User: The target is the CRISPR-associated endoribonuclease Cas2: MLTGYRLMWMVVMFDLPVITKAERKAATGFRNALLDVGFQMSQFSVYLRFCTSQAQVDTLCRQVEQALPAGGKVHIFQFTDKQYERAISFHGRSRQPAQKAPDQFDLF

The starting design is an 87-residue minibinder: SKSIVMKLLASTISKNPGEVFKDFFKEVGLSEETKKEVKKEVKKIVKEEKDDLKLGEKLLKLMKKVGKENGKLDFDADVVLMKKALS

Folding the sequences together gives this model.
């Protein structure tokens, strides 16, 4: 066995309270903890990290959990490169508007 | 350049704009007048934009604008879309 690699992405999304000085300090501490373990900011309150094994993902999940602030909402998502490829399948050059537009907006 | 997260969210919304905005409306308290206005803008964008990535980007921008104008954070839209993308 030459490799145990499993190519995965981790995404941390959060909404933390920032009204008090203590809350702002805790939010900054959490962001710094994510940076310290190799996450990169993708958007405000959305952090992203590439991982090469399930063991690395498990370790990072524990590190994020240990850094969790007392308040707010935090979501951790993980997906493989194959899941990403399937999820971002864009339709070709132009869409087929007749079938999609009327029926789709019936649910709307 | 566009991040993989942004592409994932854009892809999700471009595939099923009506369903995605219906779910979003459940999360955001909007008047029926505002919902009608947003639906009209969604239909306009879908008709005008033929590139699915650009379509998804424009719809995501609209969704976040509507959310922000009505007291909802970007976080709520991002989480809803990410959950749908990975389901």
């Amino acid at each position: 066995m030459l490799t145990g690699y499993r190519l995965m992405w981790m995404v941390v999304m959060f909404d933390l309270p920032v009204i008090t000085k203590a809350e702002r300090k805790a939010a900054t501490g959490f962001r710094n903890a994510l940076l310290d373990v190799g996450f990169q900011m993708s958007q405000f309150s959305v952090y992203l990290r590439f991982c090469t094994s399930q063991a690395q993902v498990d370790t990072l999940c524990r590190q994020v959990e240990q850094a969790l602030p007392a308040g707010g909402k935090v979501h951790i998502f993980q997906f493989t490169d194959k899941q990403y490829e399937r999820a971002i399948s864009f339709h070709g050059r132009s869409r087929q508007p007749a079938q999609k537009a009327p029926d789709q907006f019936d649910l709307f | 350049s566009k991040s993989i997260v942004m592409k994932l969210l854009a892809s999700t919304i471009s595939k099923n704009p009506g369903e995605v905005f219906k779910d979003f409306f459940k999360e955001v308290g909007l008047s029926e007048e505002t919902k009608k206005e947003v639906k009209k803008e969604v239909k306009k964008i879908v008709k005008e934009e033929k590139d699915d990535l650009k379509l998804g980007e424009k719809l995501l921008k609209l969704m976040k604008k509507v959310g922000k104008e009505n007291g909802k954070l970007d976080f709520d839209a991002d989480v809803v879309l990410m959950k749908k993308a990975l389901s």

How does it sit on Cas2?

Model: Every structure and outcome here is a computed prediction, not a measurement. Helices 1 and 5 of the binder cover a largely hydrophobic face of the target's strands, including V11, M13, L48, F77 and F79. Helix 1 also meets the target helix bearing Y84, A87 and I88, while helices 2 and 3 hold F105 and F108 near the target's C-terminus. Each mutant is compared with the template, meaning the best design so far.

User: What does F75→R do in helix 5?

Model: F75→R is predicted to be very harmful. The binder's phenylalanine lies against target M13, F14, D15, K73 and H75, and with arginine the binder has no reliable placement. Arginine could in principle pair with target D15, but it probably replaces the ring's packing poorly and brings positive charge near target K73.

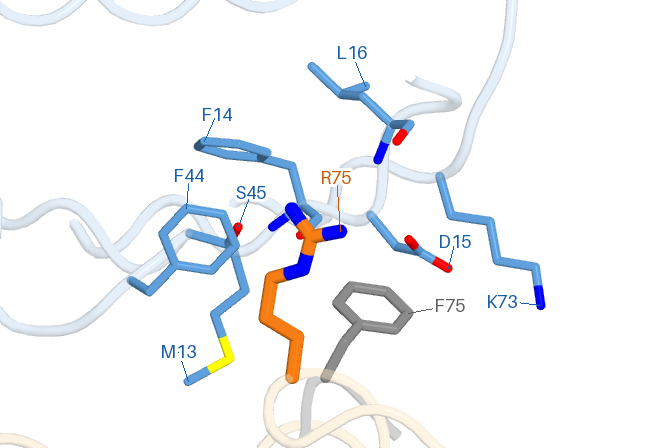
Binder F75→R on the template's pose, with the old side chain gray, the new one orange, and target residues including M13, D15 and K73 blue. Only one of the repeated predictions is pictured each time, with dashes for its possible hydrogen bonds; the text follows the consensus of the predictions, so the two can differ.

User: And L9→A, in helix 1?

Model: The L9→A mutant is predicted to bind far more weakly. The leucine only grazes target Q43, yet alanine leaves the complex poorly defined. So slight a contact doesn't explain the loss; the leucine may support the binder's own fold.

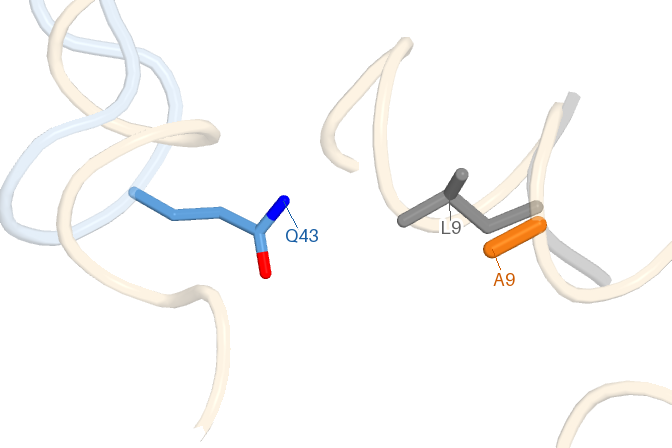
Binder L9→A on the template's pose, beside target Q43.

User: How does K64→N fare in helix 4?

Model: K64→N is predicted to destabilize the complex greatly. The lysine hydrogen-bonds to target Q43, and no dependable arrangement emerges with asparagine. Asparagine can form hydrogen bonds too, but may be too short to make this one.

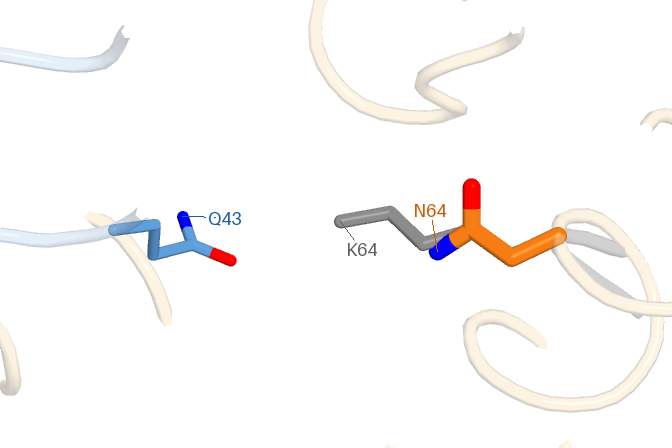
Binder K64→N on the template's pose, with target Q43.

User: What about V5→H in helix 1?

Model: Much weaker binding is predicted for V5→H. The valine nestles against V11 and L48 on the target's strands, whereas the mutant's position is uncertain. A larger, more polar ring probably suits this hydrophobic patch badly.

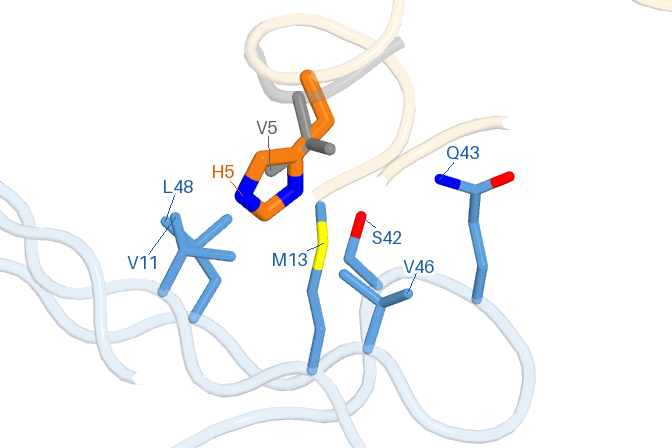
Binder V5→H on the template's pose, among target residues including V11, V46 and L48.

User: And K7→Y, on the same helix?

Model: K7→Y is predicted to be harmful. The lysine only brushes target Y84, I88 and F90, and with tyrosine the binder finds no convincing seat. Those neighbours might seem to invite an aromatic ring, but a rigid side chain may fit less easily than a flexible one. The contacts leave the cause open.

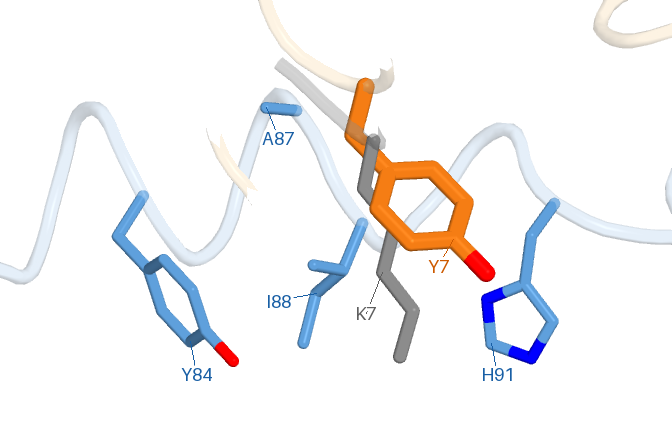
Binder K7→Y with target Y84, A87, I88 and H91.

User: What happens with I4→K?

Model: I4→K is predicted to destabilize the complex. This helix 1 isoleucine sits among target W9, L48, F79 and Y84, and the lysine mutant cannot be placed with confidence. The likely cost is burying a charge among aromatic and aliphatic side chains.

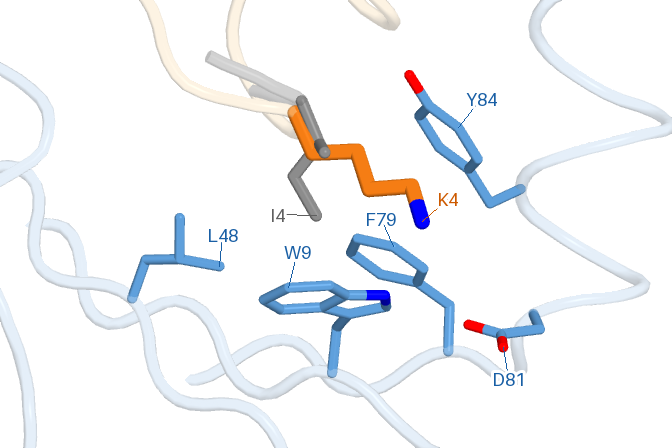
Binder I4→K on the template's pose, with target residues including W9, L48, F79 and Y84.

User: What about S11→E, further along helix 1?

Model: S11→E is predicted to be highly harmful. The serine hydrogen-bonds to the backbone of target A87 and rests against target I88 and F90. With glutamate there is no clear binding mode, plausibly because a longer, charged side chain cannot tuck so close to the backbone.

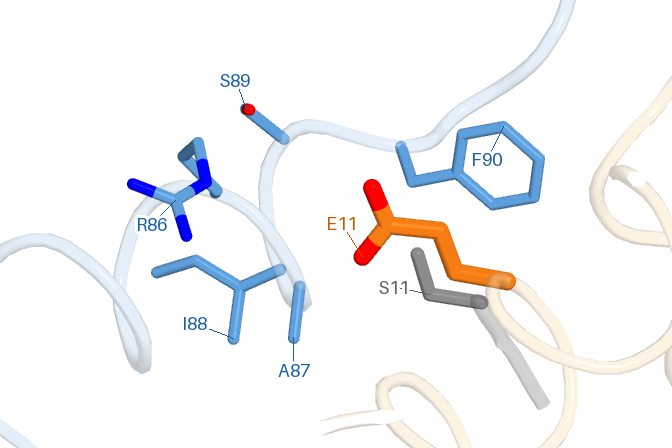
Binder S11→E beside the target stretch from R86 to F90.

User: How does D78→P do in helix 5?

Model: With D78→P, the design is predicted to bind much more weakly. The aspartate leans on target M13, and the mutant has no trustworthy placement. Proline lacks the backbone NH needed for helical hydrogen bonding, so it may distort a helix that supplies much of the interface.

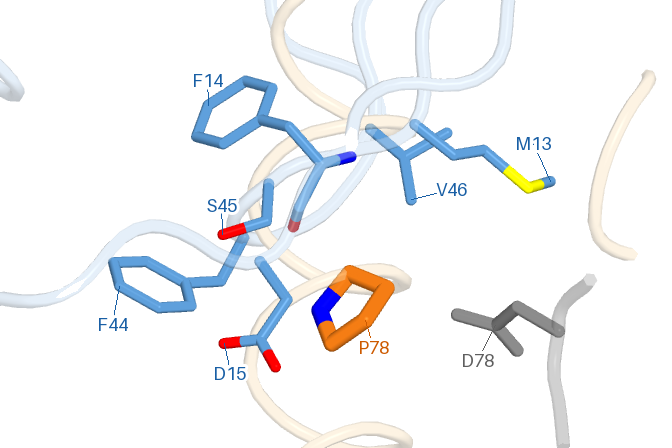
Binder D78→P on the template's pose, near target residues including M13, F14 and V46.

User: And E49→L, in the loop after helix 3?

Model: E49→L is predicted to destabilize the complex severely. The glutamate's backbone hydrogen-bonds to target R95, while with leucine the docking becomes uncertain. Leucine has the same backbone groups, so that bond alone doesn't explain the result. Losing a charge may change how the loop lies.

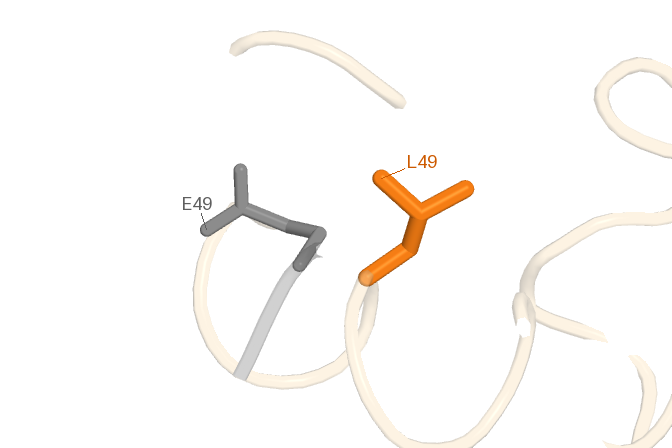
Binder E49→L on the template's pose, with no target residue close enough to draw.

User: What does V46→L do in helix 3?

Model: V46→L is predicted to be helpful, and this mutant becomes the template. The valine touches target F105 and hydrogen-bonds through its backbone to target R95, whereas leucine keeps no consistent target contact. Binder F75 also loses its packing against target M13, F14 and D15. The contacts therefore don't account for the gain; leucine's greater preference for helices may steady the binder itself.

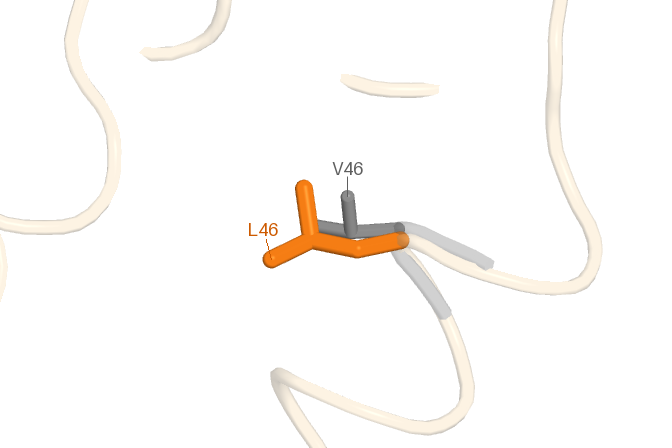
Binder V46→L, the earlier binder laid onto the mutant's pose, with no target residue close enough to draw.

User: What about K83→A in helix 5?

Model: The prediction for K83→A is far weaker binding. The lysine lies against target F77, and alanine leaves the binder without a well-defined position. Lysine's long hydrocarbon stem can cover an aromatic ring, which a lone methyl group probably cannot reach.

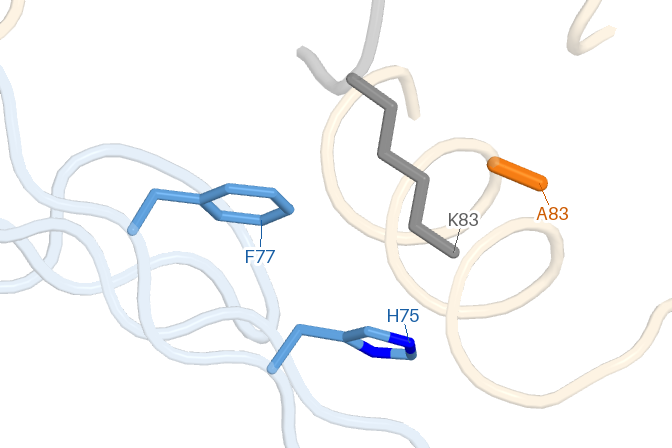
Binder K83→A on the template's pose, with target H75 and F77.

User: And D52→P, in helix 4?

Model: D52→P is predicted to stabilize the complex, so it joins V46→L in the template. Proline rests on target F90 as aspartate does, but the binder shifts. Binder V5 gains target V46, binder P17 meets target F105, and binder K15 hydrogen-bonds to the backbone of target R86. Proline is often comfortable near the start of a helix, as here, and its nonpolar ring may suit the target's phenylalanine better than a carboxylate does.

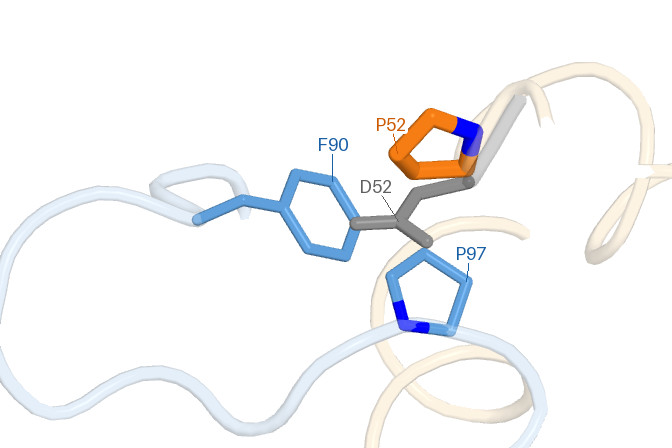
Binder D52→P, the earlier binder laid onto the mutant's pose, with target F90 and P97.

User: How does A85→F fare near the end of helix 5?

Model: The A85→F mutant is predicted to bind more tightly, and the swap is carried forward. Alanine scarcely reaches target A87, while phenylalanine fits against target F79, Q83 and A87. Elsewhere, binder K7 gains target I88 and binder M82 gains target F79, though binder I4, P17 and K83 lose target F79, F105 and F77 respectively. The ring probably fills space left open between the target's strand and helix.

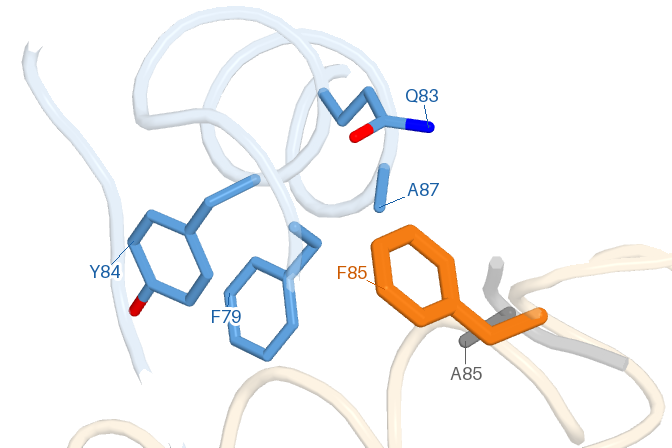
Binder A85→F with target F79, Q83, Y84 and A87.

User: Back at binder position 78, what does D78→F do?

Model: D78→F is predicted to be very harmful. Phenylalanine keeps the aspartate's contact with target M13 and adds target Q43 and V46. However, binder K7 loses target I88, binder S11 loses target F90, and binder K15 loses its hydrogen bond to the backbone of target R86. The bulky ring seems to gain local packing at the expense of helix 1's fit.

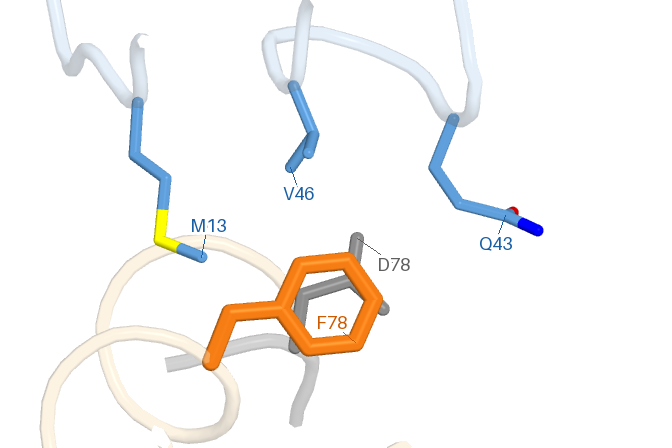
Binder D78→F with target M13, Q43 and V46.

User: And L46→M, in helix 3?

Model: L46→M is predicted to be harmless but brings no gain, so the template keeps leucine. Both side chains merely skim target L107. Both also favor helices more than valine does, which fits the idea that this position acts through the binder's own structure.

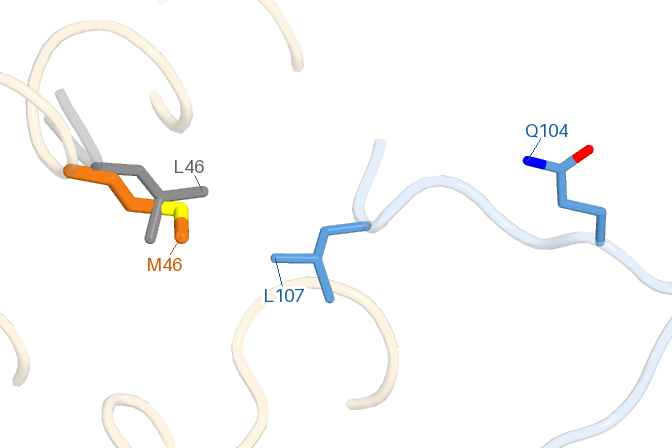
Binder L46→M with target Q104 and L107.

User: What about V5→S in helix 1?

Model: V5→S is predicted to destabilize the complex badly. In this template the valine contacts target V11, V46 and L48, and with serine the binder cannot be reliably positioned. Small serine and larger histidine both fare poorly, suggesting that this patch needs nonpolar surface as well as a suitable size.

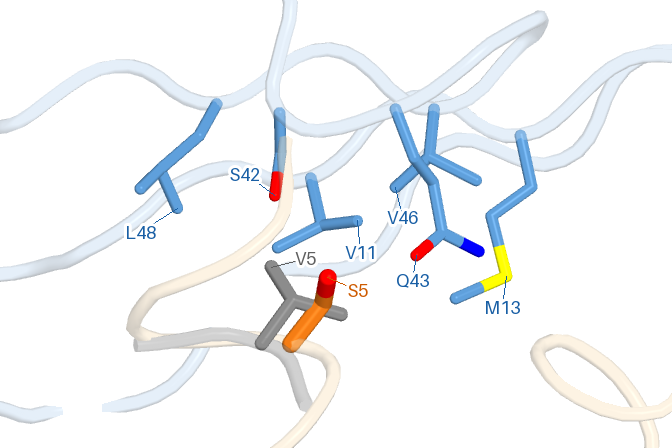
Binder V5→S on the template's pose, among target residues including V11, V46 and L48.

User: How does K43→F do in helix 3?

Model: Predicted binding is about unchanged with K43→F, and the template retains lysine. The lysine lies along target F105, which the new ring only just touches, and binder M82 loses target F79. Putting one aromatic residue near another does not guarantee that they stack.

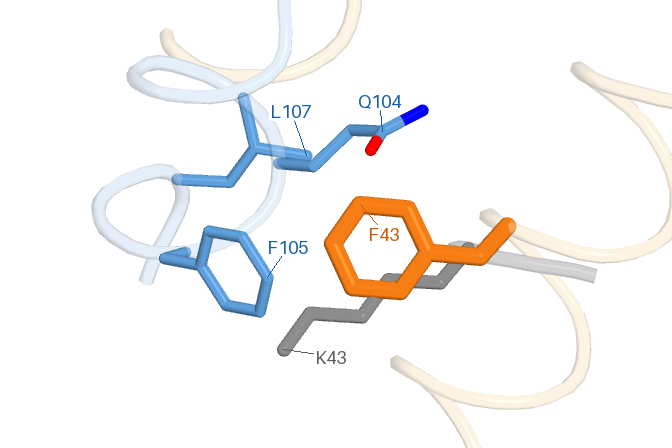
Binder K43→F with target Q104, F105 and L107.

User: And F85→S, in helix 5?

Model: The F85→S mutant is predicted to bind much more weakly. The ring's packing against target F79, Q83 and A87 shrinks to a faint touch on A87. Binder K83 and L86 pick up target F77 and F79 respectively, but binder K7, S11 and L73 lose target I88, F90 and D15. With both alanine and serine inferior to phenylalanine, hydrophobic bulk appears to matter here.

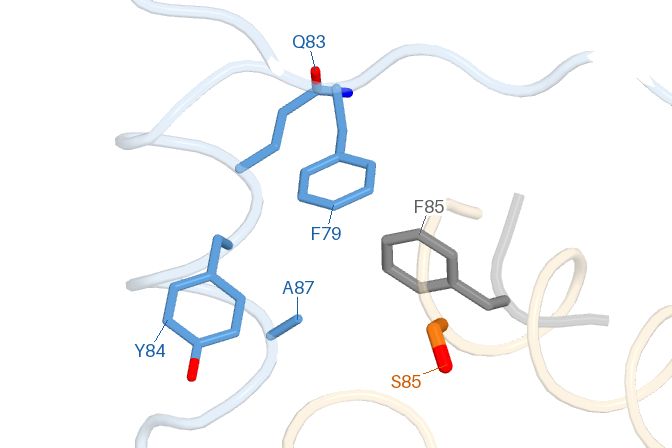
Binder F85→S with target F79, Q83, Y84 and A87.

User: Which design comes out best overall?

Model: The V46→L/D52→P/A85→F design is predicted to bind far more tightly than the start, and its interface is modelled with confidence.

Its sequence is: SKSIVMKLLASTISKNPGEVFKDFFKEVGLSEETKKEVKKEVKKILKEEKDPLKLGEKLLKLMKKVGKENGKLDFDADVVLMKKFLS

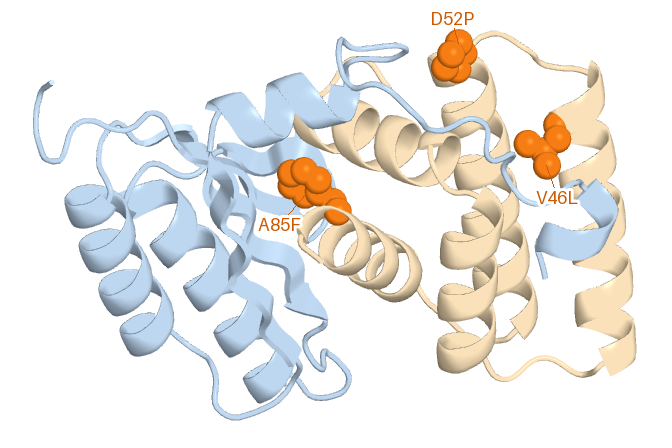
The whole final complex, with the target pale blue, the binder pale orange, and the side chains from V46→L/D52→P/A85→F as orange spheres.

User: What does this target want from a binder?

Model: The predictions favor hydrophobic cover for the target's strands and the adjoining helix. Binder I4, V5 and L8 provide aliphatic side chains from helix 1, while F75, V79, M82, F85 and L86 contribute from helix 5, with aromatic rings preferred at 75 and 85. Binder F21, F25 and K39 meet target F108, though no swap probes them.

Around that core, they favor a small serine at binder position 11 and a lysine at 64, and binder K15 hydrogen-bonds to the target's backbone. Proline suits position 52, beside target F90, and leucine or methionine suits 46. Position 43 accepts lysine or phenylalanine.

They disfavor polar or charged replacements at binder positions 4, 5, 75 and 85, glutamate at 11, tyrosine at 7, and proline or phenylalanine in place of D78. They also favor keeping binder L9, E49 and K83, even though none of these is prominent in the final interface.